Interviewer: The target is the Paenibacillus UPF0102 protein ASL11_33065: MNKFYKDDRKKLGKQGEELAFNYLVEQEYQIVERNWRCRSGEIDIIAEKLNKLIFIEVRTRRPSNRFGTAKESVDYRKQAKVREIAQFYMHRFHKYEQSIQFDVIAIEMSESNTDSKIIHIQEAF

The starting nanobody, numbered sequentially, is: QVQLVESGGGLVQAGGSLRLSCAASGRTRLLGTIGWFRQAPGKEREFVAAIIWGGGRTYYADSVKGRFTISRDNAKNTVYLQMNSLKPEDTAVYYCAATYSTLHPESEIMYLYWGQGTQVTVSS

In silico complex, binder last:
Amino acid sequence: MNKFYKDDRKKLGKQGEELAFNYLVEQEYQIVERNWRCRSGEIDIIAEKLNKLIFIEVRTRRPSNRFGTAKESVDYRKQAKVREIAQFYMHRFHKYEQSIQFDVIAIEMSESNTDSKIIHIQEAF
Amino acid sequence: QVQLVESGGGLVQAGGSLRLSCAASGRTRLLGTIGWFRQAPGKEREFVAAIIWGGGRTYYADSVKGRFTISRDNAKNTVYLQMNSLKPEDTAVYYCAATYSTLHPESEIMYLYWGQGTQVTVSS
Repeated sequence: MNKFYKDDRKKLGKQGEELAFNYLVEQEYQIVERNWRCRSGEIDIIAEKLNKLIFIEVRTRRPSNRFGTAKESVDYRKQAKVREIAQFYMHRFHKYEQSIQFDVIAIEMSESNTDSKIIHIQEAF
Repeated sequence: QVQLVESGGGLVQAGGSLRLSCAASGRTRLLGTIGWFRQAPGKEREFVAAIIWGGGRTYYADSVKGRFTISRDNAKNTVYLQMNSLKPEDTAVYYCAATYSTLHPESEIMYLYWGQGTQVTVSS
């Protein structure tokens, strides 16, 4: 019964990550890694710009009927996980002195997948 | 940052051929995919064909497979759409489009840059 919704969310997430990639290249970020994994988990995009190493979580969703604006924030547990993953990355690639930043890219895609809205929240956490 | 200019459209009788060109200029070194879309009057824009810049892999809509061929000229940053065995239902404005992504080449939402379009009219 829910297979249609699970498949839609997987496709939506992959499309959202590609839209975020397109956006970042257009904004002249250097993409260093995509879907980088370590024992603590995965981070969606790692980029560089202006001598900063930027760890980016991509959030993709359909429009909803919720009253009020839902924040595009990453919850506390996910923030801690992303920071842990970033520390493994910096340690593994010897980035001990480089300035770092944690961003969120929020993407809202229409149900027909013909329109999107992209919000880039720099220094989100 | 990327400009796309289509050319080669026109009027042709059913069964004929046309070759469309898409010239890309500007910041083109990072492009991943160039594709063609078309829009007939009163219809939504639809995917026609795409070519991945690296490696040259191609994709076609089912409605044009075997009749249309997409290709590129590496030296000129130009993509071509050879359209053979044209039918009246191929009548549309044809748009060239480009994206940095190499995934989901059939999905219109992935394309960042669009040309102004060139008219193709196929008469009976």

Designer: Every structure and binding outcome here is a model's prediction rather than a measurement.

Interviewer: What do Ile52 to Asn and Trp53 to Leu do in the binder's CDR2?

Designer: Predicted binding improves, and both enter the baseline. Neither position holds a steady contact with the target before or after, so the contacts don't explain the gain.

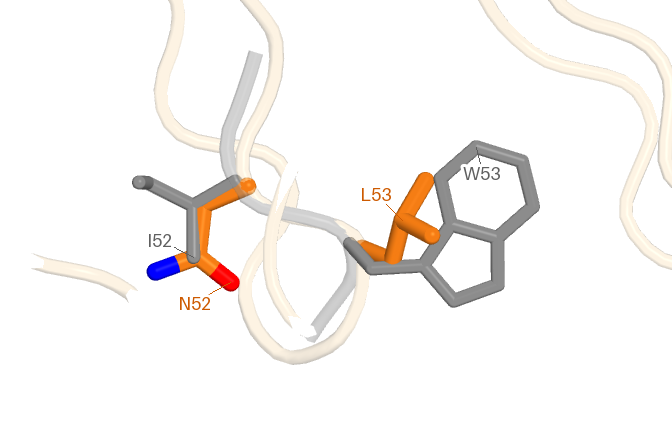
Ile52 to Asn and Trp53 to Leu, with old side chains gray and new ones orange; target residues, blue in these close-ups, are too distant to appear. The close-ups each come from a single predicted structure, whose polar contacts are dashed; the description keeps to bonds found in a majority of the models.

Interviewer: What about Tyr100 to Ser with His104 to Gly, in CDR3?

Designer: That ranks far lower, with no reliable binding pose. Tyr100 lies against the target's Asn22, Val25 and Glu26, its backbone hydrogen-bonding to Asn22, while His104 touches target Gln15. Removing the rings probably strips away packing surface, though their effects can't be separated.

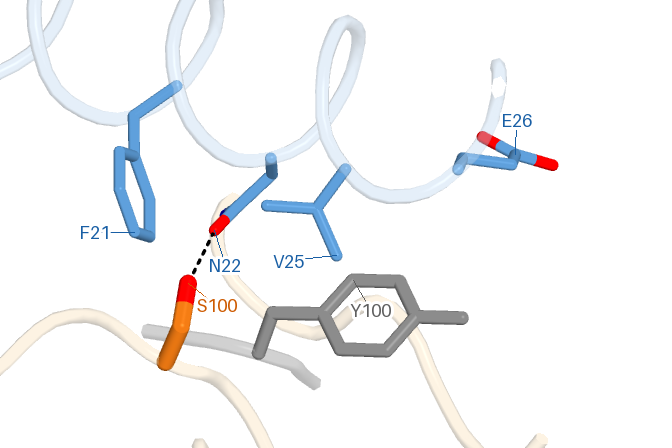
Tyr100 to Ser beside target Phe21, Asn22, Val25 and Glu26.

Interviewer: And Arg27 to His in CDR1, with Tyr113 to Gln in CDR3?

Designer: The design is much less likely to bind, by the model, which cannot place it confidently. Arg27 only grazes target Glu28, and Tyr113 target Glu26, so the contacts hardly account for such a drop.

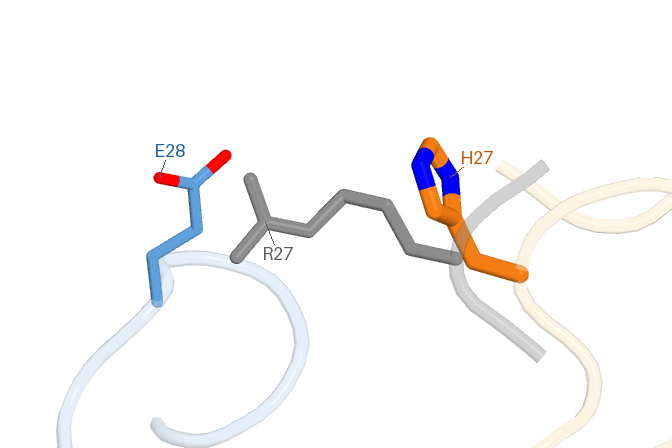
Arg27 to His near target Glu28.

Interviewer: How does Leu112 to Glu fare in CDR3?

Designer: Predicted binding falls sharply, and the pose becomes uncertain. Leucine rests against target Asn22. Glutamate would replace that nonpolar surface with a negative charge near target Glu26, which may repel it.

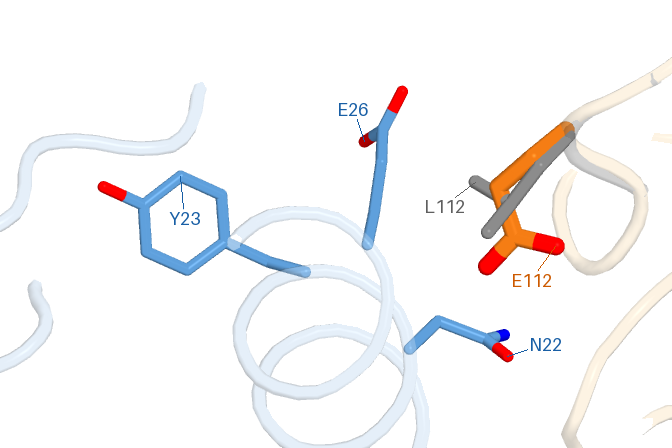
Leu112 to Glu, overlaid on the baseline pose, with target Asn22, Tyr23 and Glu26.

Interviewer: Suppose the step is Tyr100 to Lys with Ser101 to Gln?

Designer: It ranks far lower, without a dependable pose. The binder's Ser101 hydrogen-bonds to target Glu18 and, through its backbone, to Asn22. Glutamine may be too long there, but the tyrosine ring goes too, so either change could be responsible.

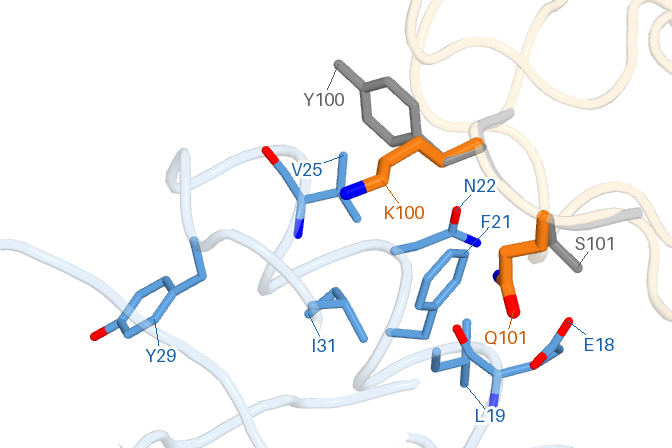
Tyr100 to Lys and Ser101 to Gln, overlaid on the baseline pose, with target residues including Glu18, Asn22 and Val25.

Interviewer: What happens with Ser101 to Thr and Leu103 to Glu?

Designer: The pair is expected to enhance affinity and joins the baseline. Threonine keeps serine's hydrogen bonds and adds packing against the target's Glu18, Phe21 and Asn22, plausibly through its extra methyl group. Glu103 leans on Glu18 as leucine does, despite their like charges. Neither substitution can take sole credit.

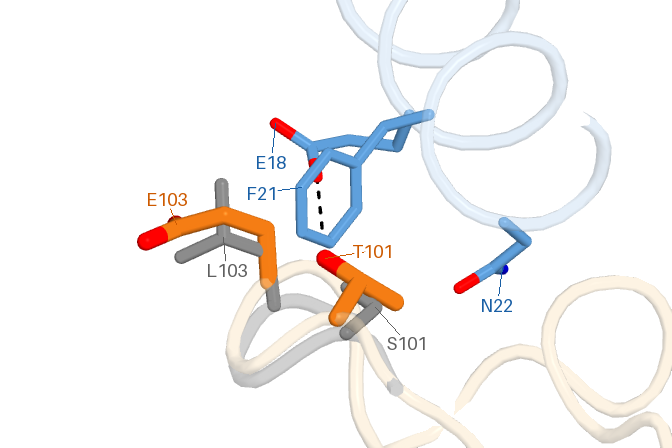
Ser101 to Thr and Leu103 to Glu with target Glu18, Phe21 and Asn22.

Interviewer: And Tyr113 to Leu?

Designer: It ranks lower. Either side chain just brushes target Glu26. Elsewhere, the binder's Tyr100 gains packing with Asn22 and a hydrogen bond to Glu26, while Thr101 loses its packing against Glu18. Tyr113 may therefore help position the loop.

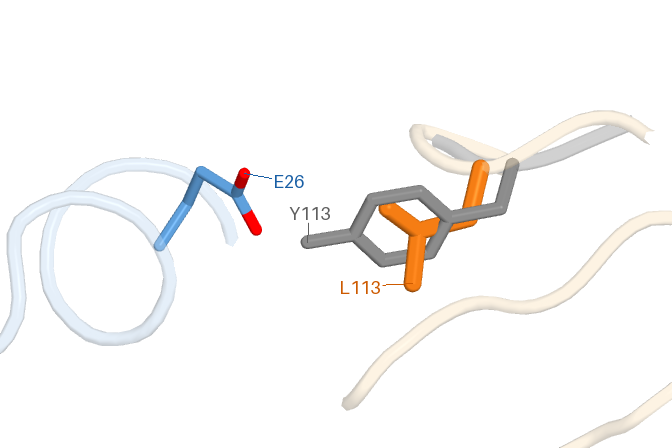
Tyr113 to Leu near target Glu26.

Interviewer: What comes of Arg27 to Tyr with Glu103 to Arg?

Designer: Predicted binding is greatly reduced. Arg103 keeps the packing against target Glu18 and adds a salt bridge to it. However, position 27 loses its faint contact with Glu28, and the binder's Thr101 and Ile109 stop packing against Glu18 and Asn113, respectively. An attractive charge pair doesn't guarantee a better design.

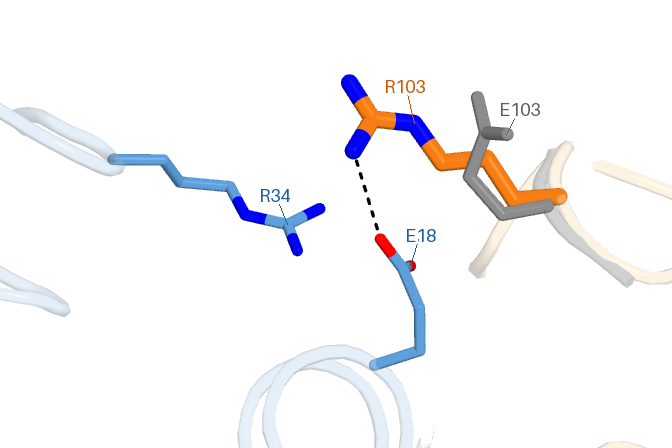
Glu103 to Arg with target Glu18 and Arg34.

Interviewer: How about Arg27 to His with Leu112 to Asn?

Designer: That is less likely to bind, by the model. Asn112 trades leucine's packing on target Asn22 for a hydrogen bond to Glu26. His27 makes no lasting contact, and the binder's Ile109 leaves target Ser116. Position 112 may prefer a nonpolar side chain, though His27 clouds that inference.

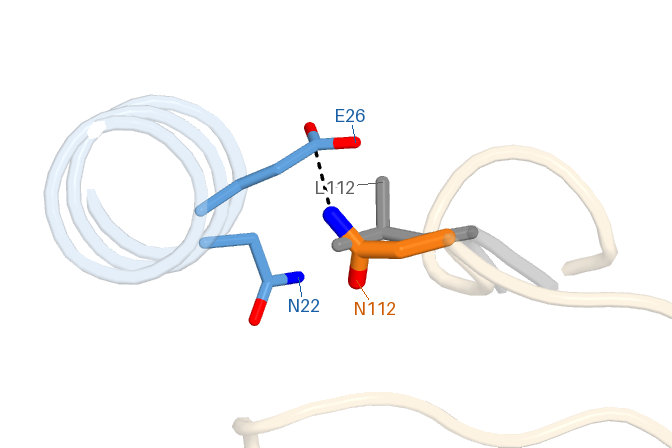
Leu112 to Asn with target Asn22 and Glu26.

Interviewer: What does Tyr100 to Lys do alone?

Designer: It ranks far lower, and no convincing pose emerges. Lysine could in principle pair with target Glu26, but a flexible chain probably cannot replace the flat ring lying across Val25 and Glu26.

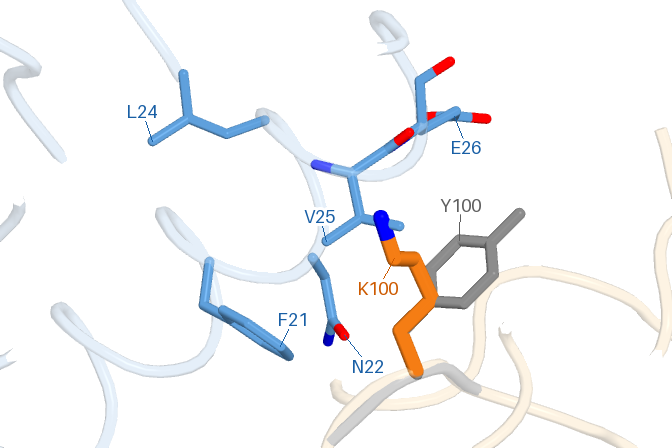
Tyr100 to Lys, overlaid on the baseline pose, with target residues including Asn22, Val25 and Glu26.

Interviewer: And Tyr100 to Leu?

Designer: Expected affinity drops steeply, again with an uncertain pose. Leucine is nonpolar, which should suit target Val25, so this patch seems to need something more: tyrosine's shape, reach or hydroxyl.

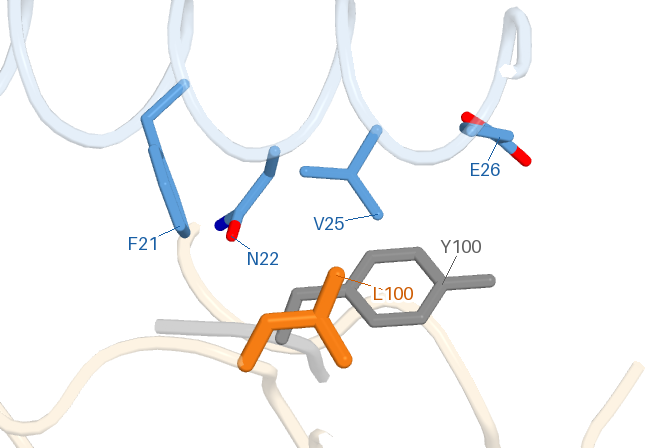
Tyr100 to Leu with target Phe21, Asn22, Val25 and Glu26.

Interviewer: What about Arg27 to Tyr with Tyr100 to Met?

Designer: The model ranks it far lower and finds no trustworthy pose. Arg27's slight contact with target Glu28 and Tyr100's packing are both at stake. The result fits a need for the ring at 100, without isolating it.

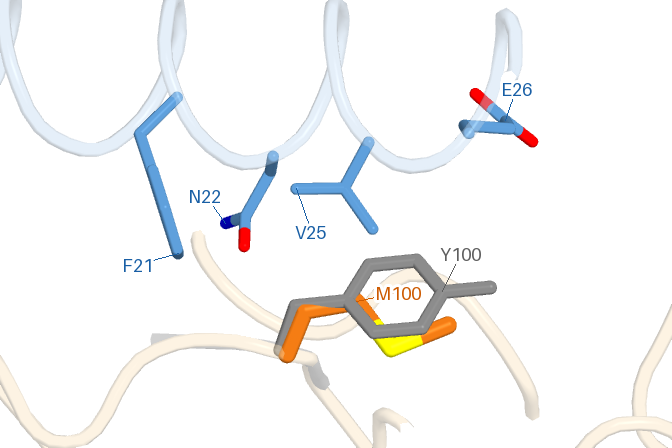
Tyr100 to Met, overlaid on the baseline pose, with target Phe21, Asn22, Val25 and Glu26.

Interviewer: What does His104 to Phe do?

Designer: Predicted binding improves, making this the baseline. Histidine packs only against target Gln15, whereas phenylalanine spreads across Lys11, Lys14, Gln15 and Glu18 on the helix. These polar residues have nonpolar stems, which likely suit a hydrophobic ring. The binder's Tyr100 also gains packing against Asn22.

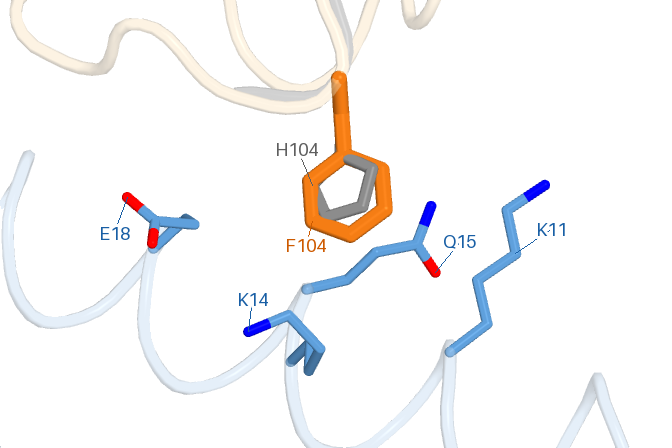
His104 to Phe with target Lys11, Lys14, Gln15 and Glu18.

Interviewer: And Gly55 to Ser in CDR2, with Glu108 to Gln in CDR3?

Designer: Predicted binding is essentially unchanged, so the baseline stays. Position 55 has no steady target contact either way, and 108 gains only a glancing touch on target Thr114.

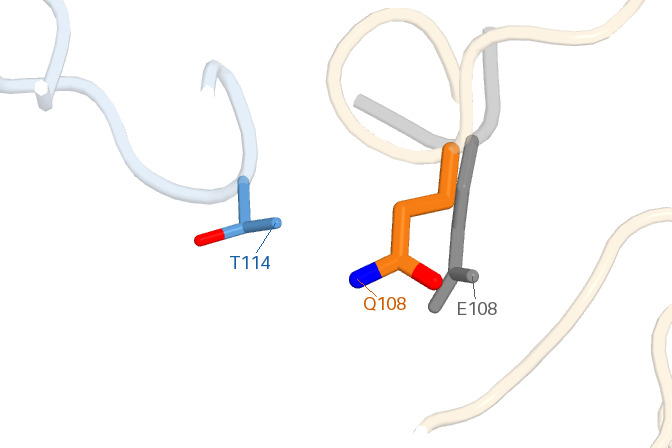
Glu108 to Gln near target Thr114.

Interviewer: How do Thr101 to Ser and Ser107 to Arg fare?

Designer: They rank about level and aren't kept. Serine preserves the hydrogen bonds to target Glu18 and Asn22 but loses threonine's packing. Arg107 skims target Gln15, as Ser107 does, plus Ser112 and Asn113. Unless arginine compensates, the methyl at 101 may matter little.

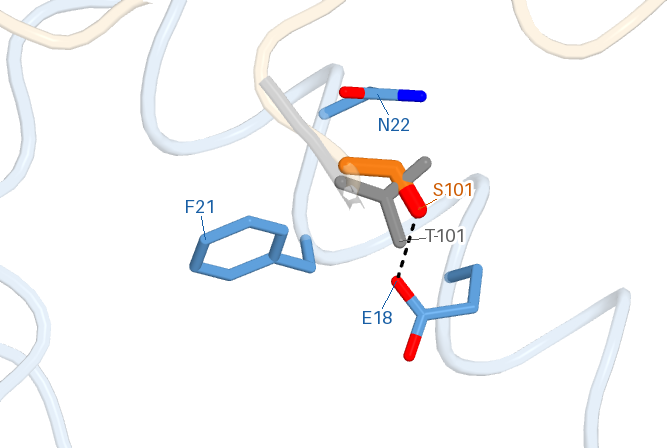
Thr101 to Ser with target Glu18, Phe21 and Asn22.

Interviewer: What about Ile34 to Met in CDR1, with Gly55 to Ser?

Designer: This is expected to reduce affinity greatly. Neither position steadily touches the target, yet CDR3's contacts rearrange. Tyr100 loses its backbone bond to Asn22, and Thr101 its bond and packing with Glu18. Instead, the binder's Tyr100, Thr102 and Glu103 hydrogen-bond to target Glu26, Glu18 and Tyr5, respectively. Since Ser55 is tolerated in the earlier pair, Met34 is the likelier cause, perhaps by disturbing the loop's support.

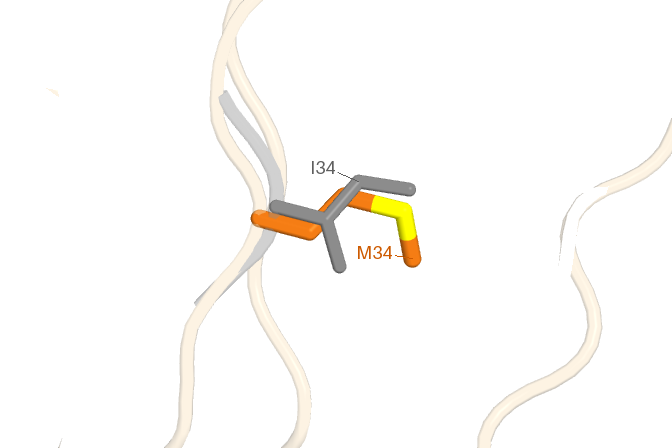
Ile34 to Met, with no target residue close enough to show.

Interviewer: And Thr101 to Tyr?

Designer: It ranks far lower, with no credible pose. Threonine nestles against target Glu18 and Asn22, hydrogen-bonding to both. Tyrosine also has a hydroxyl, but its ring probably overfills the space and carries that group too far out.

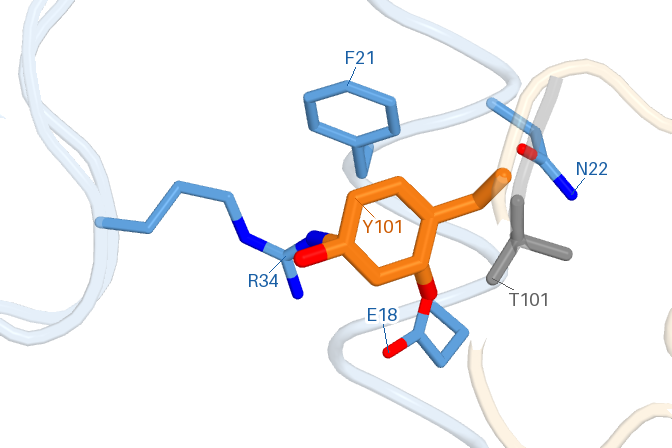
Thr101 to Tyr with target Glu18, Phe21, Asn22 and Arg34.

Interviewer: Which design comes out best overall?

Designer: The one carrying Asn52, Leu53, Thr101, Glu103 and Phe104. It ranks far above the start, with a confidently predicted interface.

Its sequence is: QVQLVESGGGLVQAGGSLRLSCAASGRTRLLGTIGWFRQAPGKEREFVAAINLGGGRTYYADSVKGRFTISRDNAKNTVYLQMNSLKPEDTAVYYCAATYTTEFPESEIMYLYWGQGTQVTVSS

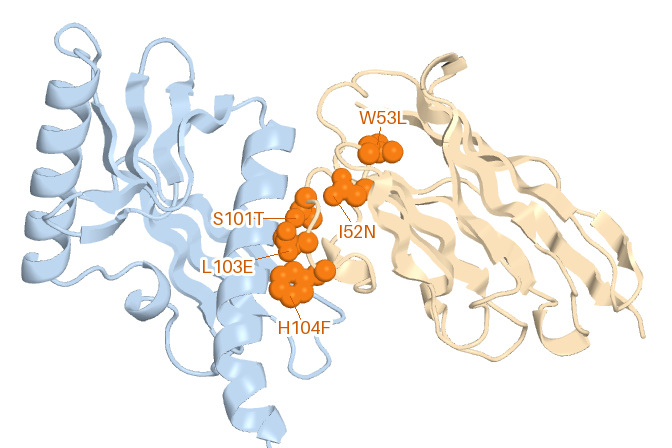
The final complex, target pale blue and binder pale orange, with side chains that differ from the start as orange spheres.

Interviewer: What does this target want from a binder?

Designer: The predictions favor a CDR3 laid along the target's helix from Lys11 to Glu26. Target Asn22 is the hub, hydrogen-bonding with the binder's Thr99 and the backbones of residues 100, 101 and 110.

On the binder, they favor tyrosine at 100 over Val25 and Glu26, a small hydroxyl side chain at 101 for Glu18, and phenylalanine at 104 across the helix's long side chains. Nonpolar residues complete the interface: Leu112 against Asn22 and Glu26, Met110 against Gln15, Glu18 and Leu19, Ile109 against Thr114 through Ser116, and Leu30 against Val25.

They disfavor losing the ring at 100, adding bulk at 101, placing an acid at 112, or gaining polar contacts at the cost of established ones. Tyr113, and more tentatively Ile34 and Arg27, also look worth keeping despite having little or no contact with the target.